# Side-chain replacements in a nanobody against purine nucleoside phosphorylase

The target was a bacterial purine nucleoside phosphorylase.

Target sequence: MNKKSKAFKYFSLKLAEQANLVHGFFTREGGVSKDLHFQSLNCNLASSDSKKNVITNREIISNNLGFPHNKLITVTQIHSNRTITIKEGNEHIKHPEADALVTNLPGILLGIKTADCVPILFFDSKKQIVAAAHAGWKGAISGIADNTVAAMQNLGADISDIICVIGPCIQQASYEVDESFYNNFIIDNPSNRKFFIDSKQADHYMFDLPAYCVERLKIMGIQHIDNLGRDTYSNPEFFSYRRATHEKSFNKEGKVEYGTQLSVVGIQP

Starting nanobody, numbered sequentially: QLQLVESGGGLVQAGGSMRLSCAASRNIFDDDMGWHRQAPGKQRELVAKIFFRYIKYADSVKGRFTISRDNTKNTVYLQMNSLKVEDTAVYYCAARKFDGELEYWGQGTQVTVSS

In silico complex, binder last:
Amino acid sequence: MNKKSKAFKYFSLKLAEQANLVHGFFTREGGVSKDLHFQSLNCNLASSDSKKNVITNREIISNNLGFPHNKLITVTQIHSNRTITIKEGNEHIKHPEADALVTNLPGILLGIKTADCVPILFFDSKKQIVAAAHAGWKGAISGIADNTVAAMQNLGADISDIICVIGPCIQQASYEVDESFYNNFIIDNPSNRKFFIDSKQADHYMFDLPAYCVERLKIMGIQHIDNLGRDTYSNPEFFSYRRATHEKSFNKEGKVEYGTQLSVVGIQP
Amino acid sequence: QLQLVESGGGLVQAGGSMRLSCAASRNIFDDDMGWHRQAPGKQRELVAKIFFRYIKYADSVKGRFTISRDNTKNTVYLQMNSLKVEDTAVYYCAARKFDGELEYWGQGTQVTVSS
């Protein structure tokens, strides 16, 4: 079996059993990009990768899930808490600045990109509402998960019916942060201390970003949370910003050169 | 690579005010930004730091100095009020990533407080 010619994805059993729902947390494998930093399923339109390659990779993903490539909607992610709701009339919006997407339209595939940040997929089966959120630490502390749930509620979702899935992201064992980072979370809420353990390096900590996101969802009243627990840093089948930084994968301008995987969710027409 | 350029230093009378600026060659969104100073014959010391919503001041400058940032201009400021002769030093802008070893420093700007 030639795995390099076939896109691979992780999925949640909780979402997979839902009628008319498709979803996936794709890895870096099974695309057309050839550059070492981007091989092979890079989905980042803002990267230095060939735009033709990124578009083809996105088409591979949408086709894998049975959606036309022009029905995949993504955002220009800015590490904010901003959400965009896709309704009749704006389904052709091109890459608005936001970090989450919400829709009740069948036939729309929502996508968010990550390389260590937390991808969160949402589904209300009774109201047929889907969402996808990109939660880096800034977005997470600023309430991207909370705002995504609120946007689903504005479409009629019931919190008790929402299923959330935390996809592959950097795990606590790989996410070393410094004292200033830690203090941002402590001044926000002293109870956030529970998401940190001591690092081997003095005045450094290991941060549990996915657990923090789960806590924010639980505070909103979400009762159905699946956490896949896959580490993007230590697993080479994922793109990882932190791993690229440690490997000194820099472009000529000295910026980290990295690709992103795509996580998607949609209601079949 | 990050380049940091300080400006705004000079001579000021005790009790006066001065604002230092640190212009960065790229966005500093994810950086722990700080001002340090080194007086003659002394070791370099932290004056103020800012990372996202967390701000810390040295005890000697609390209530007199204010650090701030303008992310649209990639610039960090140090507003210095009620200046004392003891504030005389070369002031350095520094940037550090929370996830790594990389630390960047400016060339420094002289602040001289005369009595």
């Amino acid at each position: 079996m030639n795995k390099k010619s076939k896109a691979f994805k992780y999925f949640s059993l909780k979402l997979a059993e839902q009628a008319n729902l498709v979803h996936g947390f794709f890895t870096r494998e099974g695309g057309v990009s050839k550059d070492l930093h981007f091989q092979s399923l890079n989905c980042n339109l803002a990267s230095s990768d060939s735009k033709k390659n990124v578009i083809t990779n996105r088409e591979i993903i949408s086709n894998n899930l049975g959606f036309p490539h022009n029905k995949l909607i993504t955002v220009t992610q800015i590490h904010s808490n901003r959400t965009i709701t896709i309704k009749e009339g704006n389904e052709h919006i091109k890459h608005p600045e936001a970090d989450a997407l919400v829709t009740n339209l069948p036939g729309i595939l929502l996508g968010i990109k990550t390389a260590d940040c937390v991808p969160i997929l949402f589904f209300d089966s009774k109201k047929q509402i889907v969402a996808a959120a990109h939660a880096g630490w800034k977005g997470a502390i600023s309430g991207i998960a909370d705002n995504t749930v609120a946007a689903m509620q504005n479409l009629g979702a019931d919190i008790s019916d929402i299923i959330c899935v935390i996809g592959p992201c950097i795990q606590q064992a790989s996410y070393e942060v410094d004292e200033s980072f830690y203090n941002n979370f402590i001044i926000d809420n002293p109870s956030n201390r529970k998401f940190f353990i001591d690092s081997k390096q003095a005045d450094h900590y290991m941060f549990d970003l996915p657990a923090y996101c789960v806590e924010r969802l639980k505070i909103m009243g979400i009762q159905h949370i699946d956490n896949l627990g896959r580490d993007t840093y230590s697993n080479p089948e994922f793109f990882s910003y932190r791993r690229a930084t440690h490997e000194k994968s820099f472009n000529k301008e000295g910026k980290v050169e990295y690709g992103t995987q795509l996580s998607v969710v949609g209601i079949q027409p | 690579q990050l380049q940091l350029v300080e400006s705004g230093g000079g001579l000021v009378q005790a009790g006066g005010s001065m604002r230092l600026s640190c212009a960065a060659s790229r966005n500093i969104f994810d950086d722990d930004m700080g001002w340090h100073r080194q007086a003659p014959g002394k070791q370099r010391e932290l004056v103020a730091k800012i990372f996202f919503r967390y701000i810390k001041y040295a005890d000697s400058v609390k209530g007199r100095f204010t650090i701030s940032r303008d992310n649209t201009k990639n610039t960090v400021y140090l507003q210095m009020n009620s200046l004392k002769v003891e504030d005389t030093a070369v002031y350095y802008c520094a940037a550090r990533k929370f996830d790594g070893e990389l630390e960047y420093w400016g060339q420094g700007t002289q602040v001289t407080v005369s009595s």

All structures and binding outcomes described here were predicted by computation rather than measured.

## Phe29→Met, Tyr54→Gln and Phe98→Tyr

The backbone of binder Phe29 hydrogen-bonded to target Lys138. Binder Tyr54 lay along the target helix from Ser180 to Ile187, hydrogen-bonding to Asn183 and Asn184, while binder Phe98 rested against target Tyr175, Val177 and Phe181.

Under this variant, interaction with the target was predicted to be strongly disfavoured. No reliable bound arrangement emerged, and the effects of the three replacements could not be separated.

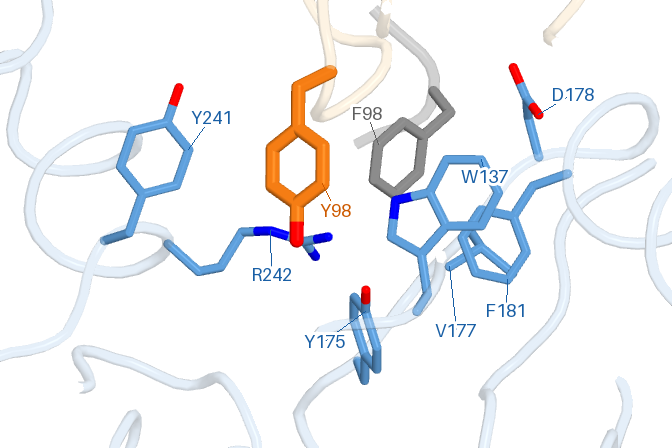
Phe98→Tyr overlaid on the earlier pose near target Tyr175, Val177 and Phe181, with the old side chain gray, the new one orange and target residues blue. The close-ups each come from a single predicted structure, whose polar contacts are dashed; only those that persist from model to model count as bonds in the text.

## Phe29→Tyr, Phe52→Leu and Ile55→Thr

Binder Phe52 sat against target Trp137, Lys138, Ile141 and Asn184. The binder's Phe29 supplied its backbone hydrogen bond, and its Ile55 had no lasting contact.

One would have expected this variant to bind far more weakly than the starting design. Its placement was uncertain. Leucine may have covered the largely hydrophobic patch less well than a ring, although it was not tested alone.

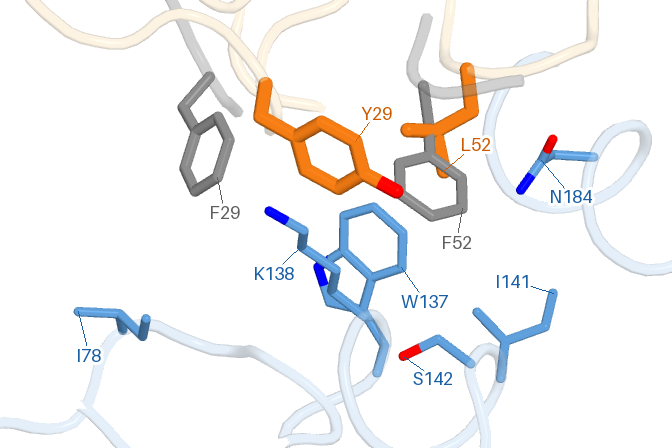
Phe52→Leu and Phe29→Tyr, with target Trp137, Lys138 and Ile141.

## Arg96→Gly

Arg96, in the binder's third antigen-binding loop (CDR3), formed a salt bridge with target Asp178.

The variant lost much of its predicted affinity and could not be placed reliably. Glycine probably both removed a useful side chain beside an acidic surface and loosened the loop.

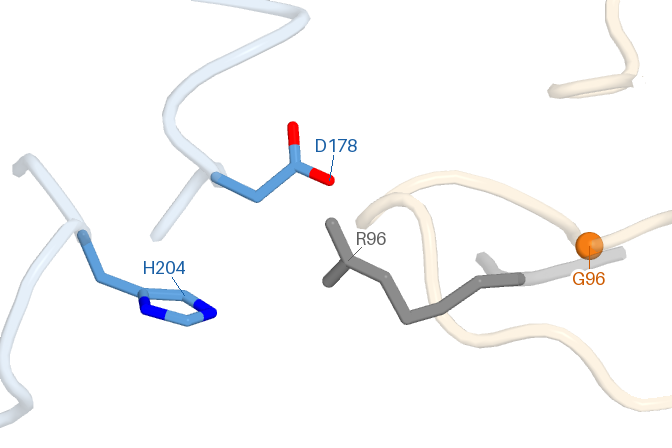
Arg96→Gly beside target Asp178 and His204.

## Phe51→Asn and Arg53→Tyr

In the binder's CDR2, Phe51 pressed against target Trp137, Ser180 and Phe181, and binder Arg53 hydrogen-bonded to target Ser142. Both backbones bonded to target Asn184.

The change hurt modelled binding severely, leaving no dependable complex. A small polar asparagine plausibly suited the aromatic patch poorly, but losing the arginine may also have mattered.

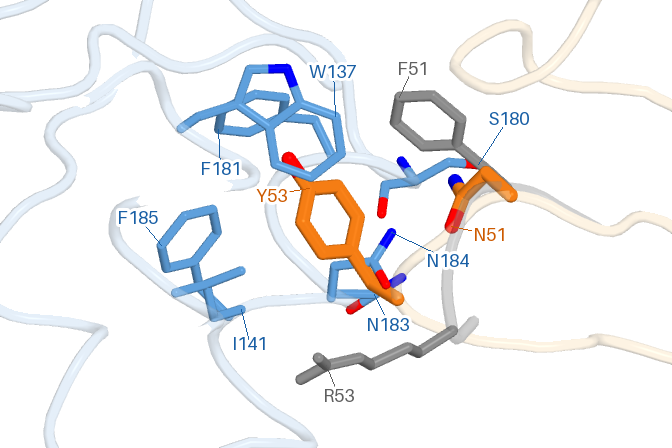
Phe51→Asn and Arg53→Tyr overlaid on the earlier pose near target Trp137, Phe181 and Asn184.

## Phe29→Ala and Glu101→Trp

Binder Phe29, in CDR1, engaged target Lys138 through its backbone, while binder Glu101, in CDR3, had no persistent partner.

When the binder took on both replacements, its predicted engagement was enhanced, and this became the best design so far. Trp101 lay against target His246, while Ala29 only grazed target Lys138. The added aromatic surface may explain the gain, though neither replacement was isolated. Binder Arg96 lost its salt bridge, suggesting that the earlier glycine had cost more than that bond alone.

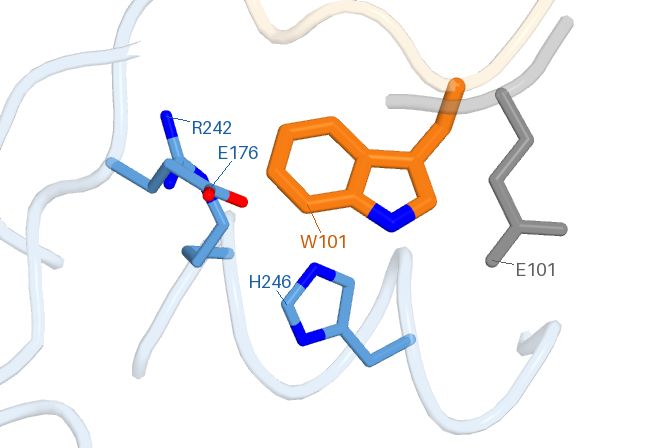
Glu101→Trp near target Glu176, Arg242 and His246.

## Tyr54→Ser and Trp101→Thr

Binder Tyr54 contacted target Ser180, Asn183 and Asn184, and the newly acquired Trp101 touched target His246.

The binder bearing these replacements was predicted to stick far worse than the best design so far. It found no well-defined position, perhaps because two small side chains could not cover the surface that two rings had.

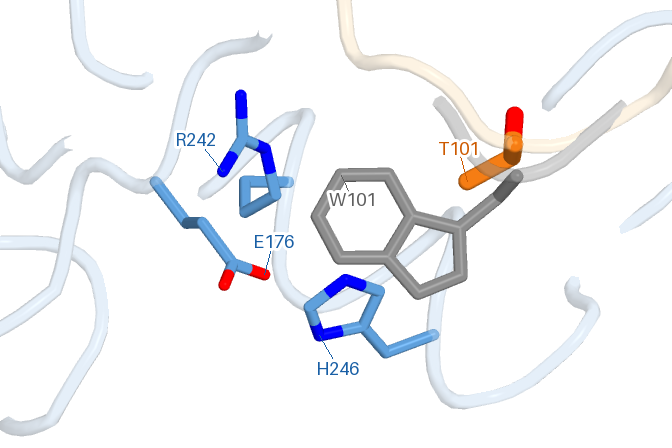
Trp101→Thr overlaid on the earlier pose near target Glu176, Arg242 and His246.

## Asp32→His, Phe51→Glu and Tyr54→Leu

Binder Asp32 hydrogen-bonded to target Ser180, close to the like charge of target Asp178. Binder Phe51 covered the aromatic patch, and binder Tyr54 lay along the adjoining helix.

Interaction was computed to be heavily disfavoured under this variant, with no trustworthy geometry. Burying glutamate against target Trp137 and Phe181 was one likely cost among several.

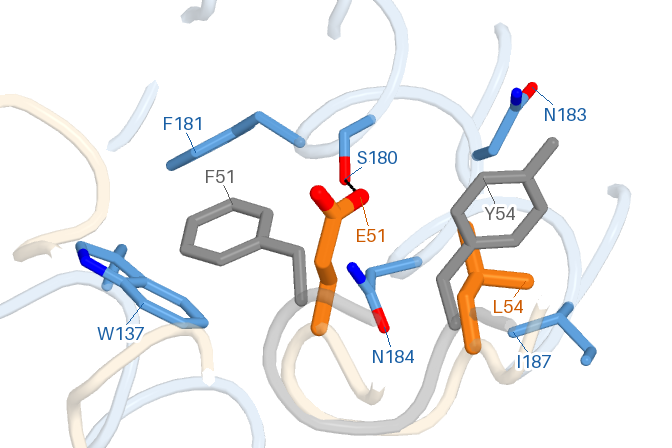
Tyr54→Leu and Phe51→Glu, with target Trp137, Phe181 and Asn183.

## Phe52→Leu, Arg96→Asn and Lys97→Leu

Binder Phe52 occupied the patch around target Trp137 and Ile141. Binder Arg96 and Lys97 only brushed target Asp178, with the lysine also skimming target Tyr241.

This variant was expected to bind much more weakly than the best design so far, and its contacts were unresolved. Both variants carrying Leu52 had now fared badly, which hinted at a need for a ring there without proving it.

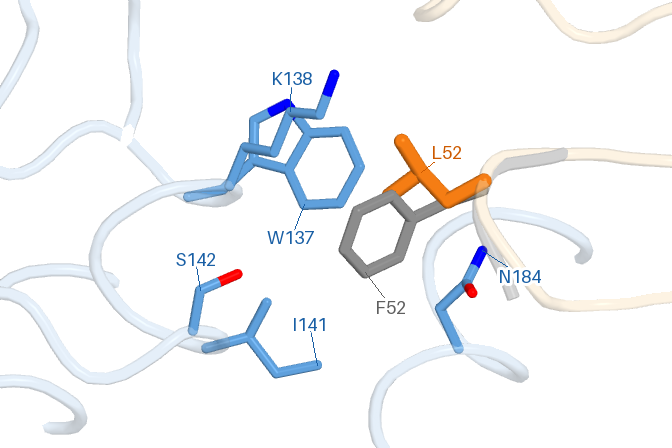
Phe52→Leu overlaid on the earlier pose near target Trp137, Lys138 and Ile141.

## Asp32→Tyr, Phe52→Trp and Phe98→Asp

Binder Asp32 bonded to target Ser180, and binder Phe52 held its usual patch. Binder Phe98 now leaned on target Trp137, Tyr175 and Phe181.

The variant lost predicted affinity and was set aside. Tyr32 hydrogen-bonded to target Asp178, but Trp52 missed target Ile141, and Asp98 scarcely reached target Trp137. Elsewhere, salt bridges formed with target Asp178 and Glu179, while one between binder Arg53 and target Asp188 disappeared. Lost packing may have outweighed the new polar contacts.

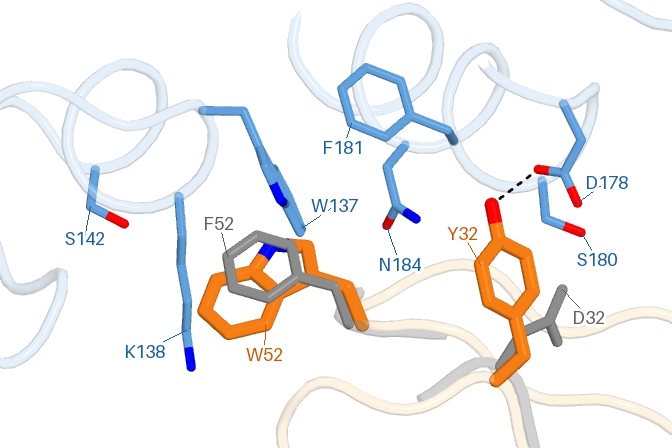
Phe52→Trp and Asp32→Tyr, with target Trp137, Lys138, Asp178 and Ser180.

## Asp32→Gln and Lys97→Met

Binder Asp32 bonded to target Ser180 beside the acidic Asp178, and binder Lys97 made only glancing contacts.

The change was roughly neutral for predicted binding and was not kept. Gln32 hydrogen-bonded to target Asp178, while Met97 had no stable partner. Relief of charge repulsion may have been offset elsewhere: binder Phe98 left target Phe181, and binder Arg53 traded its salt bridge for a hydrogen bond to target Ser142.

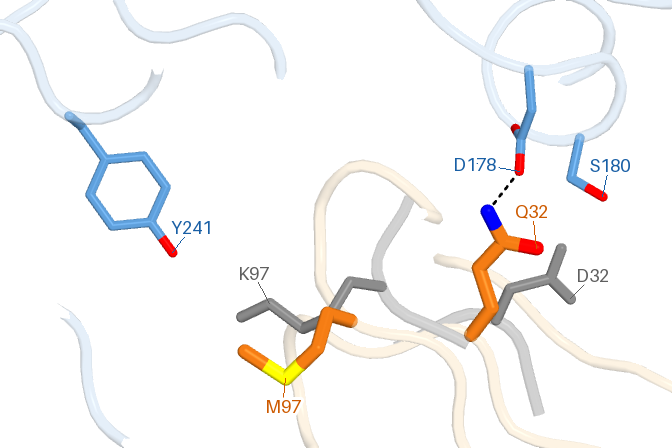
Asp32→Gln and Lys97→Met, with target Asp178, Ser180 and Tyr241.

## Gly100→Ser

Gly100, in the binder's CDR3, made no regular contact with the target.

With serine there, modelled engagement was enhanced, giving a new best design so far. Ser100 merely brushed target Thr245, but its neighbours shifted. Binder Arg96 hydrogen-bonded to target His204, binder Asp99 settled against target Tyr241, and binder Trp101 left target His246. Serine allows fewer backbone conformations than glycine, so it probably acted by reshaping the loop.

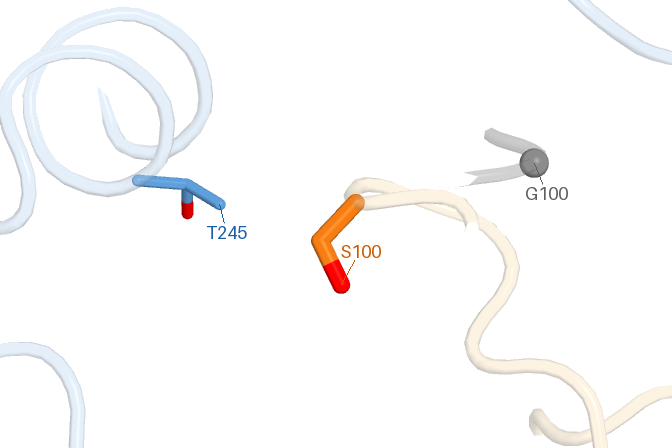
Gly100→Ser near target Thr245, with the old binder overlaid on the new pose.

## Phe98→Glu

Binder Phe98 rested on target Tyr175, Val177 and Phe181.

The binder bearing glutamate was predicted to stick about as well as the best design so far, which stayed unchanged. Glu98 still touched target Phe181 and hydrogen-bonded to the backbone of target Asp178, despite their like charges. That bond may have compensated for the missing ring.

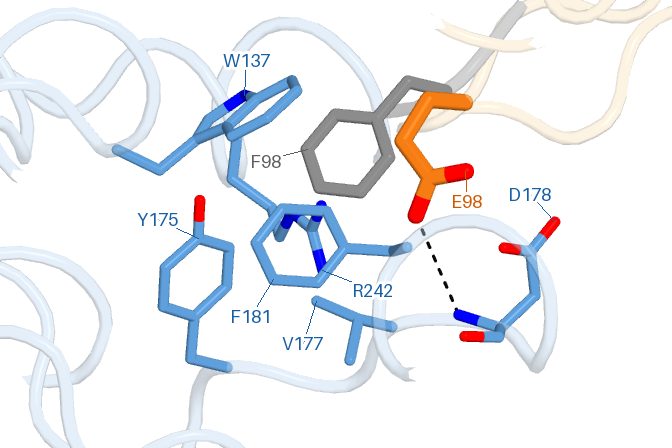
Phe98→Glu among target Tyr175, Val177, Asp178 and Phe181.

## Arg96→Ser and Trp101→Glu

Binder Arg96 bonded to target His204, while binder Trp101 now spread over target Glu176, Val177, Asp178 and His204.

Under this variant, predicted interaction was sharply disfavoured, and no convincing complex formed. Removing a positive charge and exchanging a broad ring for a negative one probably suited this acidic strand poorly.

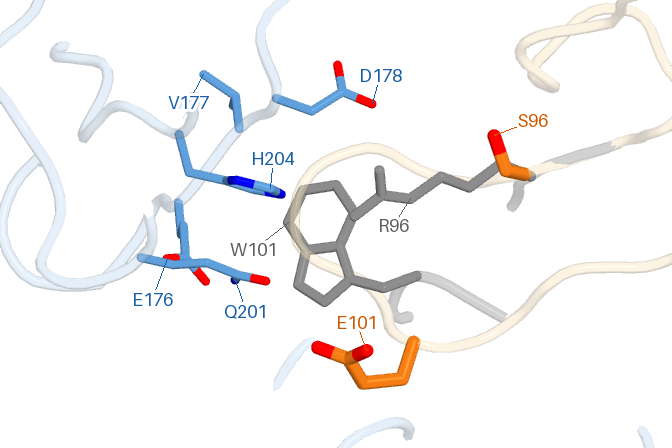
Trp101→Glu and Arg96→Ser overlaid on the earlier pose near target Glu176, Asp178 and His204.

## Phe52→Trp, Phe98→Glu and Asp99→Gly

Binder Phe52 contacted target Trp137, Lys138, Ile141 and Asn184. Binder Phe98 lay on target Tyr175, Val177 and Phe181, and binder Asp99 on target Tyr241.

One would have expected this variant to bind more tightly than the best design so far, and all three replacements were carried forward. Trp52 kept the old ring's partners, whereas Glu98 merely sat near the like charge of target Asp178. The backbone of Gly99 hydrogen-bonded to target His246, and binder Trp101 gained a bond to target Glu176.

Glu98 alone had been neutral, so the larger ring, the more flexible loop or their combination likely helped. Trp52 had also appeared in a poorer variant, so any benefit from it remained uncertain.

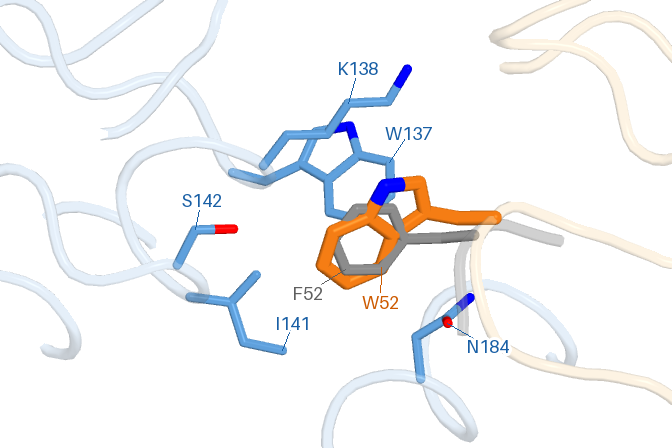
Phe52→Trp against target Trp137, Lys138, Ile141 and Asn184.

## Tyr54→Asp, Lys97→Ser and Gly99→Tyr

Binder Tyr54 lay on target Ser180, Asn183 and Asn184. Binder Lys97 grazed target Tyr241, and binder Gly99 bonded to target His246.

The change greatly hurt predicted binding and was discarded. Asp54 hydrogen-bonded to target Ser180 instead of Asn183, Ser97 had no lasting contact, and Tyr99 leaned on target Tyr241 without the former backbone bond. Binder Trp52 lost target Ile141, and binder Trp101 lost its bond to target Glu176 and its packing on Asp178, suggesting that the disturbance had spread across both loops.

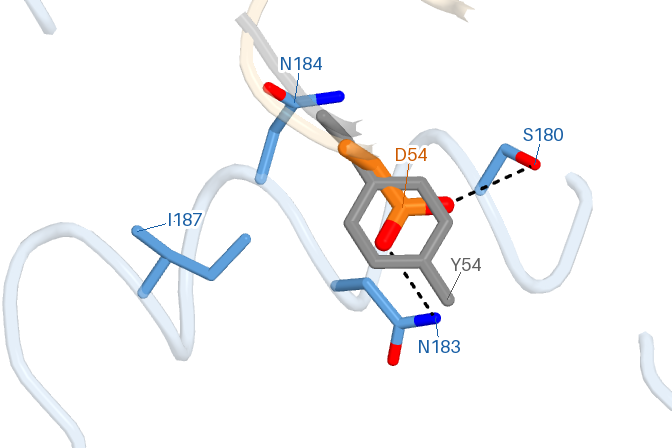
Tyr54→Asp beside target Ser180, Asn183 and Asn184.

## The resulting design

The best design overall carried Phe29→Ala, Phe52→Trp, Phe98→Glu, Asp99→Gly, Gly100→Ser and Glu101→Trp. It was predicted to bind far better than the starting nanobody, through a confidently modelled interface.

Final sequence: QLQLVESGGGLVQAGGSMRLSCAASRNIADDDMGWHRQAPGKQRELVAKIFWRYIKYADSVKGRFTISRDNTKNTVYLQMNSLKVEDTAVYYCAARKEGSWLEYWGQGTQVTVSS

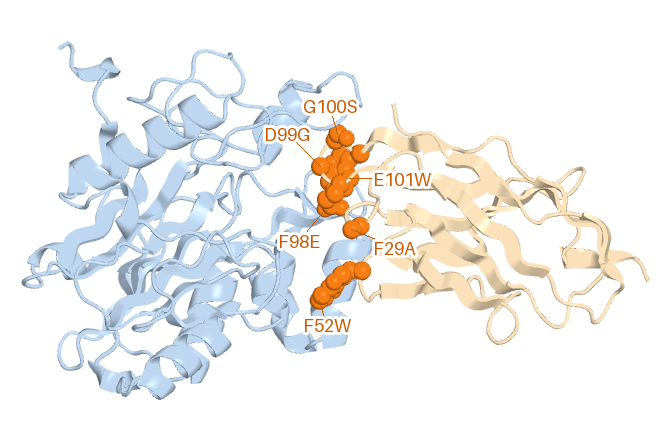
The final complex, with the target pale blue, the binder pale orange and side chains that differ from the start as orange spheres.

## What this target wants from a binder

The predictions favoured an aromatic CDR2: Phe51 on target Trp137 and Phe181, Phe52 or Trp52 reaching target Ile141, and Tyr54 along target Ser180 to Asn184. Backbone hydrogen bonds to target Asn184 supported this loop, and a salt bridge joined binder Asp30 to target Lys138.

In CDR3, they favoured Arg96 and Trp101 facing the target's acidic Glu176 to Asp178 strand and His204, with the small Gly99 and Ser100 probably setting the loop's shape. Binder positions 29, 32, 97 and 98 accepted some replacements.

The predictions argued against shortening binder Arg96, putting a small or acidic residue in place of Trp101, or removing the CDR2 rings. Every variant that did so fared far worse, although only Arg96→Gly was tested alone.